# Designing an antibody Fv against a DUF7344 domain

The surface this antibody Fv covers is a patch of helices, short strands and connecting loops, rich in charged and polar side chains. It belongs to the DUF7344 domain-containing protein of Halomicroarcula laminariae.

Target sequence: MTDQAIGYGPLFSVLAHPRRRALVVLLAIAPEGSLDLATAAHVLAVLEDGSGVSTKQVRNVRTSLKRSHQAPLQTADIVEYGTSRLERGPRFGAAVRAIAHAAEKPQTQQ

Starting design: VH: QVQLVQSGAEVKKPGSSVKVSCKASGYTDTDGKTNWVRQAPGQGLEWMGRVIPKNGTTDYAEKFKKRVTITADKSTSTAYMELSSLRSEDTAVYYCARRNVGGGYREYWGQGTLVTVSS VL: EIVLTQSPDFQSVTPKEKVTITCSANSAVDQMYWYQQKPDQSPKLWVHGTSKLASGVPSRFSGSGSGTDFTLTINSLEAEDAATYYCHHYSYGSRTFGGGTKVEIK

Co-folded model of the target and the binder:
């Protein structure tokens, strides 16, 4: 097999988490490819739980972006992390293409 | 202002090890990555590996994977690169570098550490 | 491993003229980075994300390209632009630099 799916395979495990995919999409549409952490957390919370999200729900997402998602996304060079901002990483384009390939061939959650 | 200060030049014999330090002065930011790059005299740049100080994870170039160890000490804002089983072709200037996200997208480099390996 | 081939190795260019440096990868890369290095100095990040200038880089510089072919351009060469320029990429499990292009003022 020689299609592009093989070239995106190493990124697929990182992008299995829906919040990570949503973050990639947010950064794809963000002006200058940059997004402050608080804004990312708020938008993700709204996307997950609706427009009536509590301050606690937003804080939980913000904490997870640093504690749960930073290491996978940063180690795979998909997202660059600063203290309060997120930017597209060197492998961001590969991540977007991997998400697009998954949408064409829906994956089954185990 | 972030400034990276590296340890001084070293002269080593083949077969020995060298450990180069890279201390960040000014603001300490553990979220970024510390990369190590070397340059043999008159030659180009060669990426060796990097560490993410916040969690200690590393990624090494295949060429150096069996000989290099890169670490970080968050309490002292210092990263280290240790290269073992030195050979004469390891003679080079060794640089550390860090990227600052959200501050105008800047990258800071240390001044370089000359390591000379000679018999 | 992705090999980056820069061309030319060396250019001597009259002030105010255009400089074009190419970087070709042996397989596709997502983004290209460019570094400037002057003699006896550390490299400086010059272009990131293929086309975005690092902080403090003059607007006469531009980066472009995709896939396997990338370009750094200096629209009107200034004396302070004399340096060696390196392309650099990230790929899974591999990160390499091009061999460098030395630019001098004629």

All structures and binding effects here are computed, and none has been checked by experiment. Binder residues carry H: for the heavy chain or L: for the light chain, target residues have no prefix, and numbering is sequential along each chain. Each variant is built on and compared with the working design, the best so far.

## 1. H:V101R

What happens when arginine replaces valine in CDR-H3?

Prediction: Computed binding goes down sharply, and the starting design stays. H:V101 rests against Y81, G82 and E87, whereas the variant cannot be placed reliably on the target. A long, charged side chain probably fits poorly in this spot, even with a glutamate nearby.

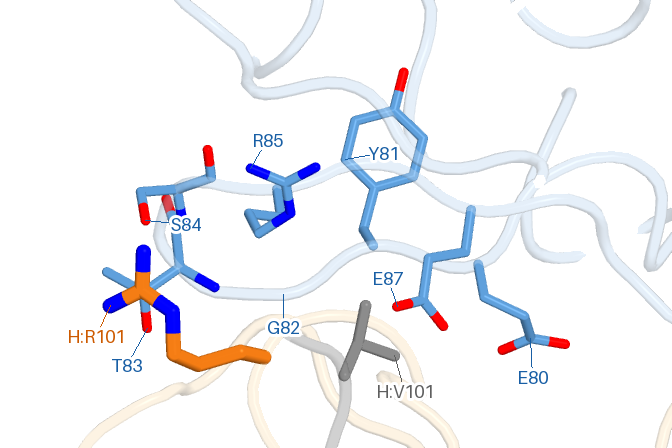
H:V101R near Y81, G82 and E87, with the old side chain gray, the new one orange and target residues blue. Throughout, dashed lines are the polar contacts of just the one model drawn; some don't hold up in repeat predictions, and the text doesn't count them.

## 2. H:D29R+H:V101S

How does serine at that position fare alongside a charge reversal in CDR-H1?

Prediction: The pair brings a large predicted loss and is dropped. H:D29 only grazes T83, and no dependable binding mode emerges for the variant. Serine may offer too little nonpolar surface to replace valine against Y81, but the new arginine could also be responsible.

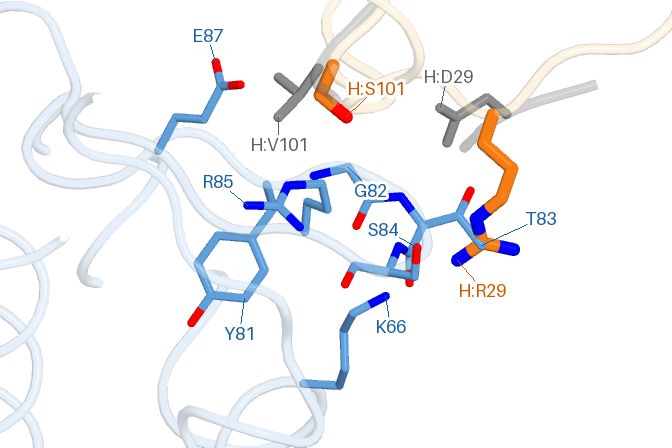
H:D29R+H:V101S, overlaid on the working design's pose near Y81, G82, T83 and E87.

## 3. H:K33N

What follows when a CDR-H1 lysine becomes a shorter, neutral asparagine?

Prediction: Computed binding is about level, so lysine stays. H:K33 forms salt bridges with D77 and E80, lies against Q74 and hydrogen-bonds to its backbone. Asparagine hardly reaches the two acids, and H:D31 loses its packing on Y81. The lysine's contacts seem to bring little net benefit, perhaps because partly burying a charge has its own cost.

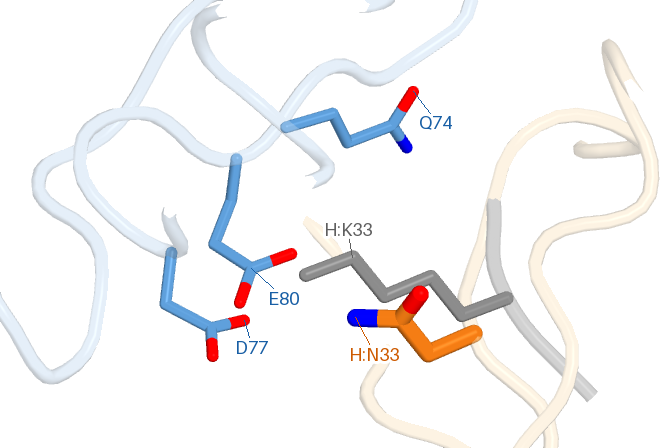
H:K33N beside Q74, D77 and E80.

## 4. H:T57R

What does an arginine do at this CDR-H2 position?

Prediction: The modelled interface deteriorates severely, and threonine is retained. H:T57 makes only glancing contact with T75, yet with arginine the complex becomes uncertain. That small contact does not explain the result, though the position may have little room for a bigger side chain.

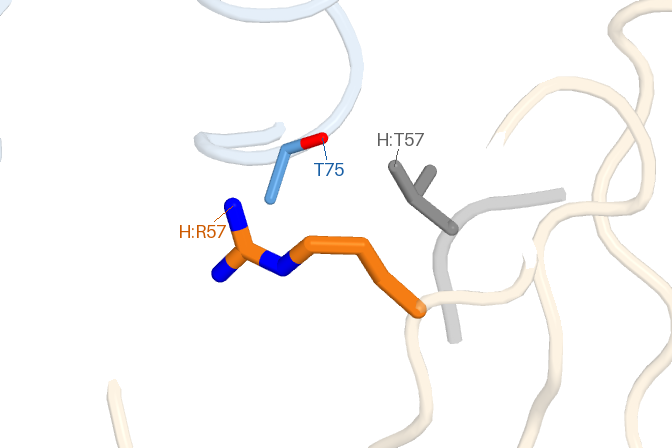
H:T57R next to T75.

## 5. H:D31H+H:K33F+H:V101T+L:Q31H

How do three ring-bearing side chains and a CDR-H3 threonine perform together?

Prediction: The variant is far inferior by the score and is set aside. It removes the H:D31 salt bridge to K66 and those from H:K33 to D77 and E80, and puts a hydroxyl where H:V101 packs. L:Q31 merely skims G89, P90 and F92. With no trustworthy structure for the variant, the blame cannot be divided.

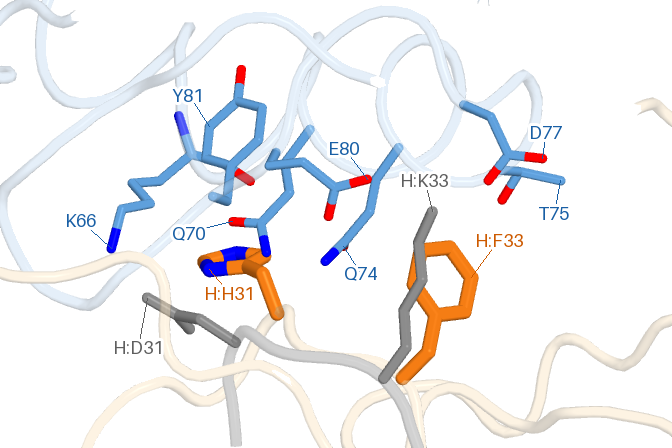
H:D31H+H:K33F, overlaid on the working design's pose near K66, Q74, D77 and E80.

## 6. H:G32N+H:T57Y+L:D30Q+L:Y90M

What comes of enlarging two heavy-chain residues while replacing a light-chain acid and a tyrosine?

Prediction: The combination is predicted to weaken binding greatly and is not kept. Beforehand, L:D30 pairs with R97 and contacts A94, L:Y90 leans on P90, and both heavy-chain residues are peripheral. The new contacts are uncertain. Losing the charge pair and crowding H:57 are both plausible causes.

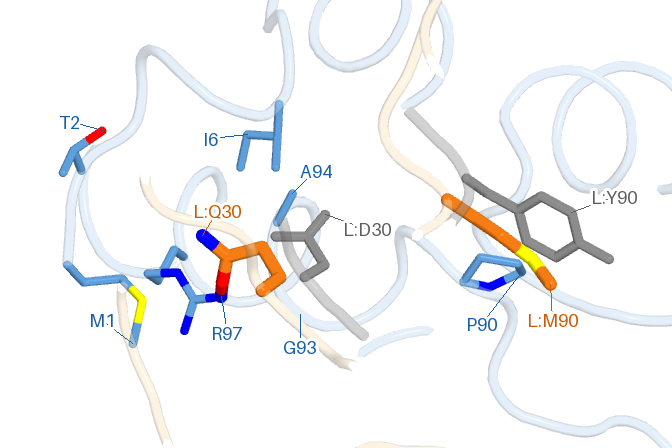
L:D30Q+L:Y90M with P90, G93, A94 and R97.

## 7. H:G102D+L:Q31M

What if a CDR-H3 glycine becomes aspartate and a CDR-L1 glutamine becomes methionine?

Prediction: The modelled interface improves, and this becomes the working design. H:G102 barely meets R85 and E87. H:D102 settles against G82 and T83 and hydrogen-bonds to the backbone of T83, S84 and R85, as well as the T83 and S84 side chains, although H:V101 loses its packing on G82.

A carboxylate is well suited to accepting bonds from a turn's amides and hydroxyls. L:M31 stays marginal, near R88 and G89, so the aspartate is the likelier contributor, though this variant alone cannot separate them.

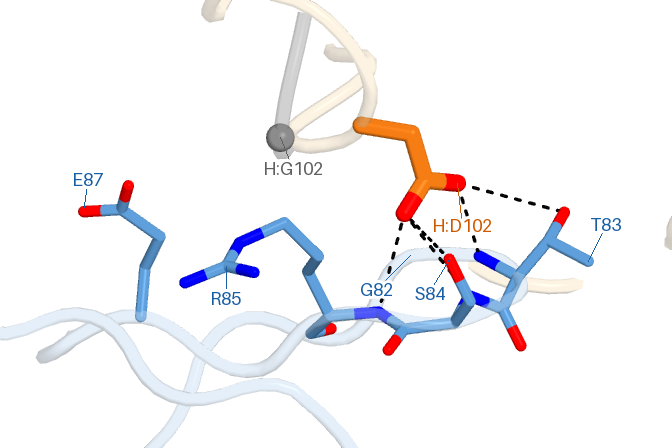
H:G102D beside G82, T83, S84, R85 and E87.

## 8. H:D29T+L:D30Q

How does the design respond to neutralizing an aspartate on each chain?

Prediction: Computed binding goes down steeply, so both acids remain. In the working design, H:D29 hydrogen-bonds to T83 and L:D30 forms a salt bridge with R97. Threonine only brushes T83, and glutamine scarcely reaches G93 and R97. At least one of the original interactions appears important.

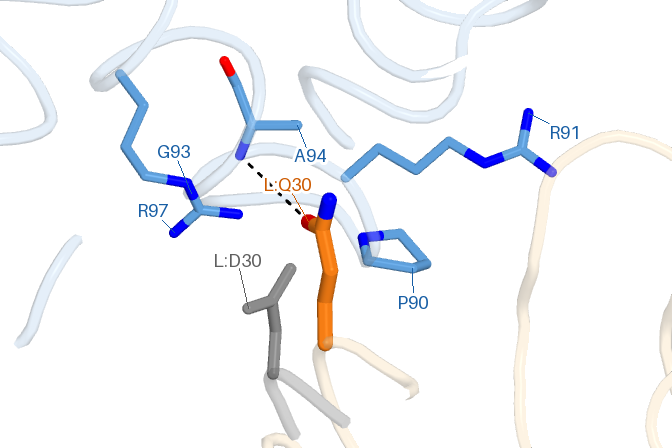
L:D30Q near G93, A94 and R97.

## 9. L:Y92F

What is the effect of removing a tyrosine hydroxyl in CDR-L3?

Prediction: The two designs are roughly tied by the score, and tyrosine is kept. L:Y92 lies on P10 and R91, while phenylalanine meets I6, L11 and R91. Elsewhere, H:D31 gains packing on Q70. Either ring seems able to find comparable contacts here.

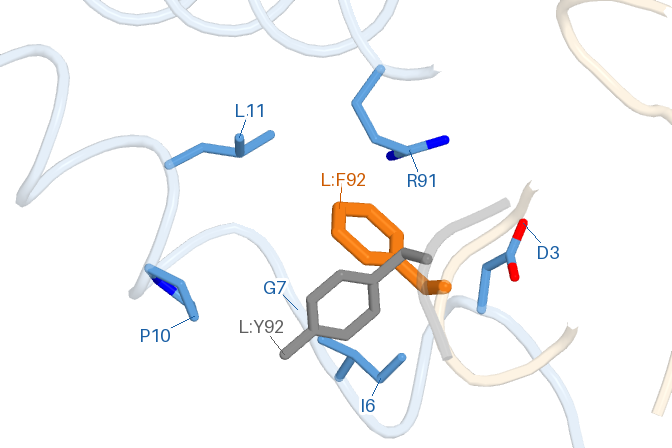
L:Y92F among I6, P10, L11 and R91.

## 10. H:D102A

What happens when the CDR-H3 aspartate is trimmed to alanine?

Prediction: A large predicted loss follows, and aspartate stays. Alanine's methyl group cannot make the hydrogen bonds to T83, S84 and R85, and it hardly touches G82 and T83. H:D31 gains contact with Q70 but loses its K66 salt bridge and G82 packing, and H:K54 stops packing on Q70. This single mutation supports the view that H:D102 anchors the heavy chain on the turn.

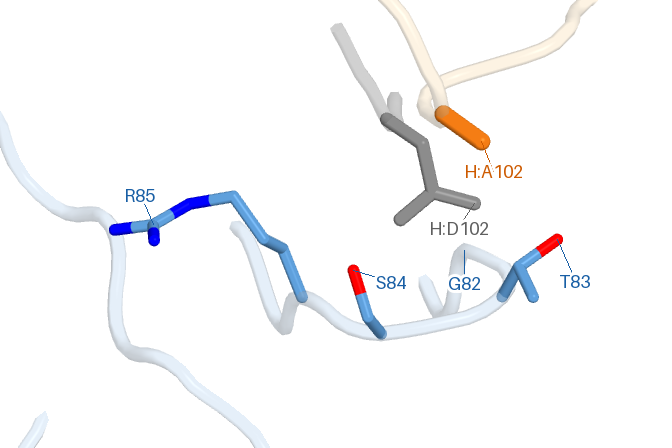
H:D102A beside G82, T83, S84 and R85.

## 11. H:R50Y

How does tyrosine compare with arginine in CDR-H2?

Prediction: Computed binding hardly moves, leaving arginine in place. H:R50 bonds to the T75 backbone and pairs with D77, whereas tyrosine just grazes T75. H:K33 and H:K54 lose some packing, but H:V101 reaches R85 and H:Y105 hydrogen-bonds to E80. These changes may offset one another.

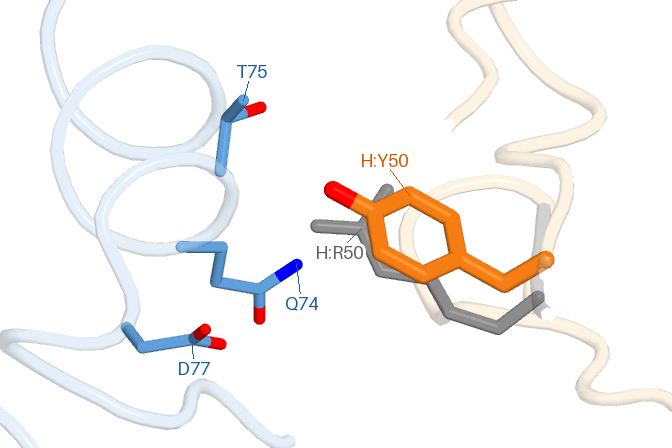
H:R50Y with Q74, T75 and D77.

## 12. H:K54L+H:V101L+H:D102L+L:K52H

What do three leucines and a CDR-L2 histidine bring?

Prediction: The modelled interface deteriorates badly, and the variant is discarded. Its placement is unreliable, but leucine cannot reproduce the side-chain hydrogen bonds from H:D102 to the turn or from H:K54 to Q70. The packing of H:V101 on Y81 and E87 is also at risk, as are the links from L:K52 to E87 and the E32 backbone. Given the alanine result, losing H:D102 could be enough.

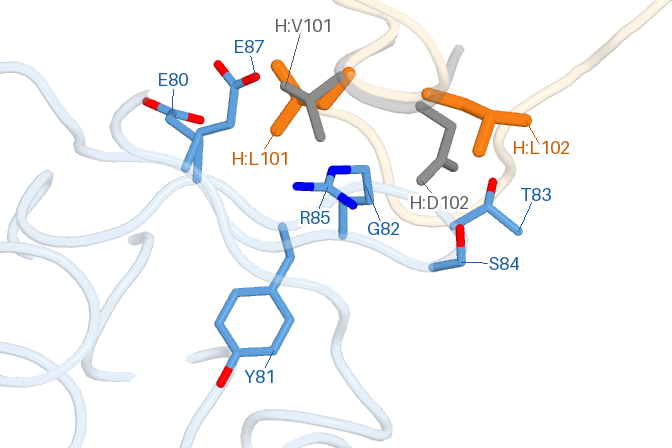
H:V101L+H:D102L along the target segment from E80 to R85, and E87.

## 13. L:S91Y

What changes when a small CDR-L3 serine becomes tyrosine?

Prediction: There is no clear predicted gain or loss, so serine remains. H:K54 loses its packing on Q70 and the binder shifts on the target. L:S91 lightly touches R91, and tyrosine touches P90 just as lightly, so the added ring apparently finds little to grip.

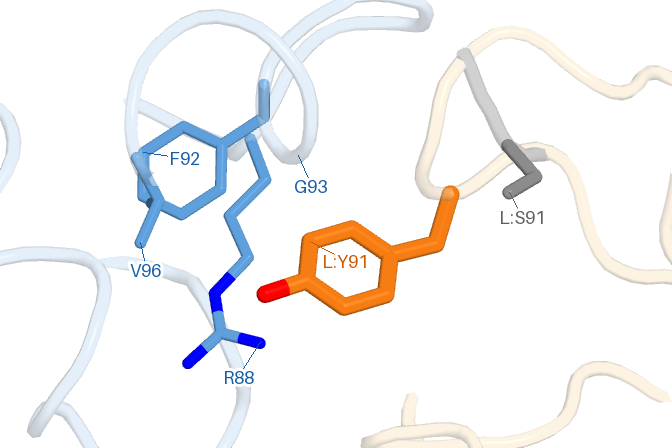
L:S91Y near R88, F92, G93 and V96, with the earlier binder overlaid on the new pose.

## 14. H:I52K+H:D102S+H:Y105H+L:Y33W

How does this set of mutations across CDR-H2, CDR-H3 and CDR-L1 fare?

Prediction: It is much inferior by the score and goes no further. In the working design, H:I52 covers Q74 and T75, H:Y105 lies against E87, and L:Y33 skims P90. No reliable arrangement is found for the variant. A serine hydroxyl is unlikely to replace the H:D102 carboxylate at the turn, though the other mutations may add to the damage.

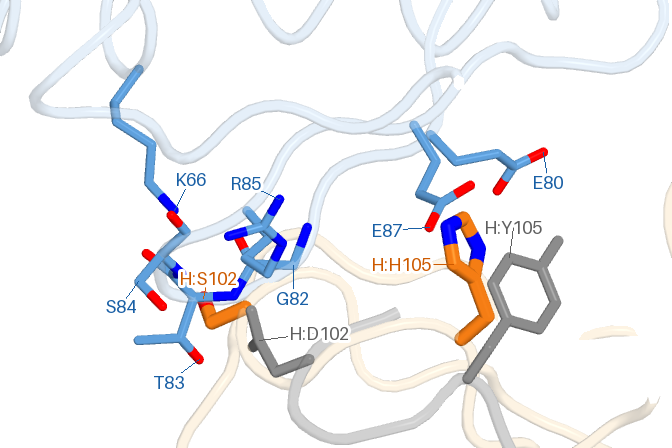
H:D102S+H:Y105H, overlaid on the working design's pose near E80, T83, S84, R85 and E87.

## 15. L:Y90T

What results from exchanging a CDR-L3 tyrosine for the smaller threonine?

Prediction: Computed binding goes up, and L:Y90T joins the working design. Tyrosine packs against P90, while threonine contacts both P90 and D77. H:Y105 also gains packing and a hydrogen bond with E80. The smaller side chain may let the surrounding loops sit more snugly on the target.

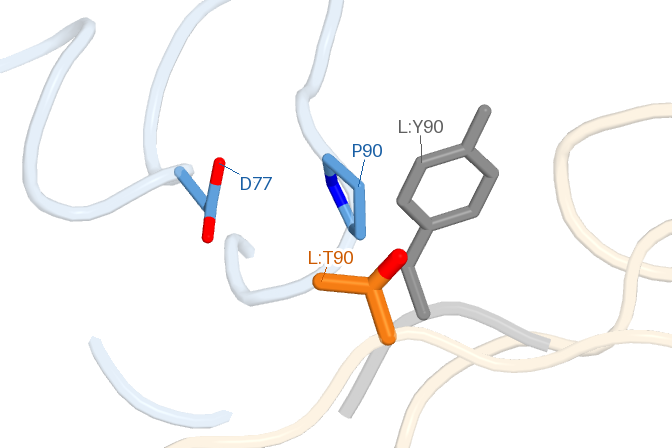
L:Y90T with D77 and P90.

## 16. H:N55D+H:Y105V+L:K52L+L:S91T

What happens with a new acid, two aliphatic replacements and a threonine?

Prediction: The result is a large predicted loss, and the working design is unchanged. Valine cannot make the H:Y105 hydrogen bond to E80, and leucine cannot keep the L:K52 salt bridge to E87 or its bond to the E32 backbone. These seem likelier causes than the changes at H:N55 and L:S91, which hardly engage the target, but the variant's structure is too uncertain to tell.

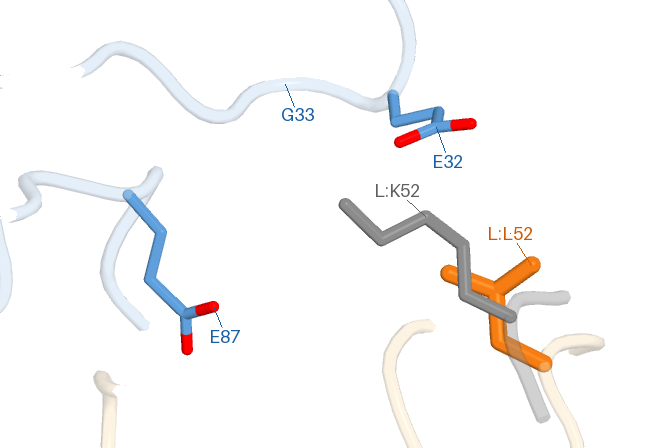
L:K52L near E32, G33 and E87.

## 17. H:K33D+H:T34V+H:N55F+L:K52R

How do a charge reversal, two nonpolar replacements and a lysine-to-arginine swap combine?

Prediction: Together they are predicted to strengthen binding, and all are carried forward. L:R52 keeps the lysine's links to E87 and the E32 backbone and adds packing on E32. H:F55 rests on Q70 and A71, where asparagine only brushes A71 and T75. H:D33 hydrogen-bonds to Q74 but trades a salt bridge with D77 for a close approach of like charges. H:34 has no stable target contact before or after.

Elsewhere, H:D102 gains packing on S84 and R85, while L:Y92 loses contact with I6. The added packing may outweigh the repulsion, but no single mutation can be credited.

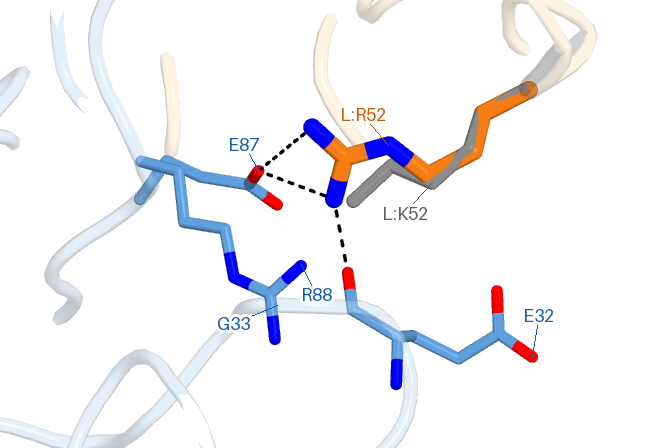
L:K52R beside E32, G33, E87 and R88.

## Which design comes out on top?

Variant 17 is the best overall and is far superior to the start by the score, with a confidently modelled interface. It carries H:K33D+H:T34V+H:N55F+H:G102D+L:Q31M+L:K52R+L:Y90T.

Final design: VH: QVQLVQSGAEVKKPGSSVKVSCKASGYTDTDGDVNWVRQAPGQGLEWMGRVIPKFGTTDYAEKFKKRVTITADKSTSTAYMELSSLRSEDTAVYYCARRNVDGGYREYWGQGTLVTVSS VL: EIVLTQSPDFQSVTPKEKVTITCSANSAVDMMYWYQQKPDQSPKLWVHGTSRLASGVPSRFSGSGSGTDFTLTINSLEAEDAATYYCHHTSYGSRTFGGGTKVEIK

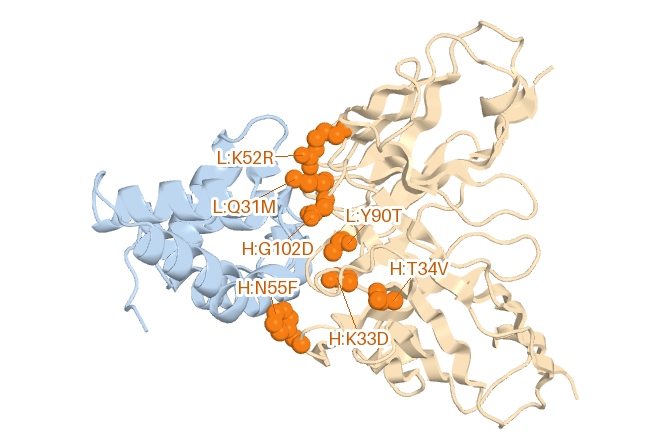
The whole final complex, with the target pale blue, the binder pale orange and side chains that differ from the start as orange spheres.

## What does this target want from a binder?

The predictions favor a grip centered on the target's strands and turn from E80 to E87. The best-supported features are an aspartate at H:102, accepting hydrogen bonds from the turn, and a compact valine at H:101 against Y81 and E87. Nearby, threonine is preferred to tyrosine at L:90, facing D77 and P90.

Around this center, the favored designs match the target's charges: H:D31 with K66, L:D30 with R97, H:R99 with E80, L:R95 with D77, and lysine or arginine at L:52 with E87. H:D29 and H:Y105 add hydrogen bonds to T83 and E80, while nonpolar H:I52 and H:F55 cover the helix from Q70 to T75. These roles rest on modelled contacts and combined mutations, so they are less certain. Not every salt bridge is essential, since H:K33N and H:R50Y leave computed binding about level.

The predictions argue against removing the H:102 carboxylate or placing arginine at H:101 or H:57. They also disfavor neutralizing H:D29 and L:D30 together, and combinations that strip several polar contacts at once.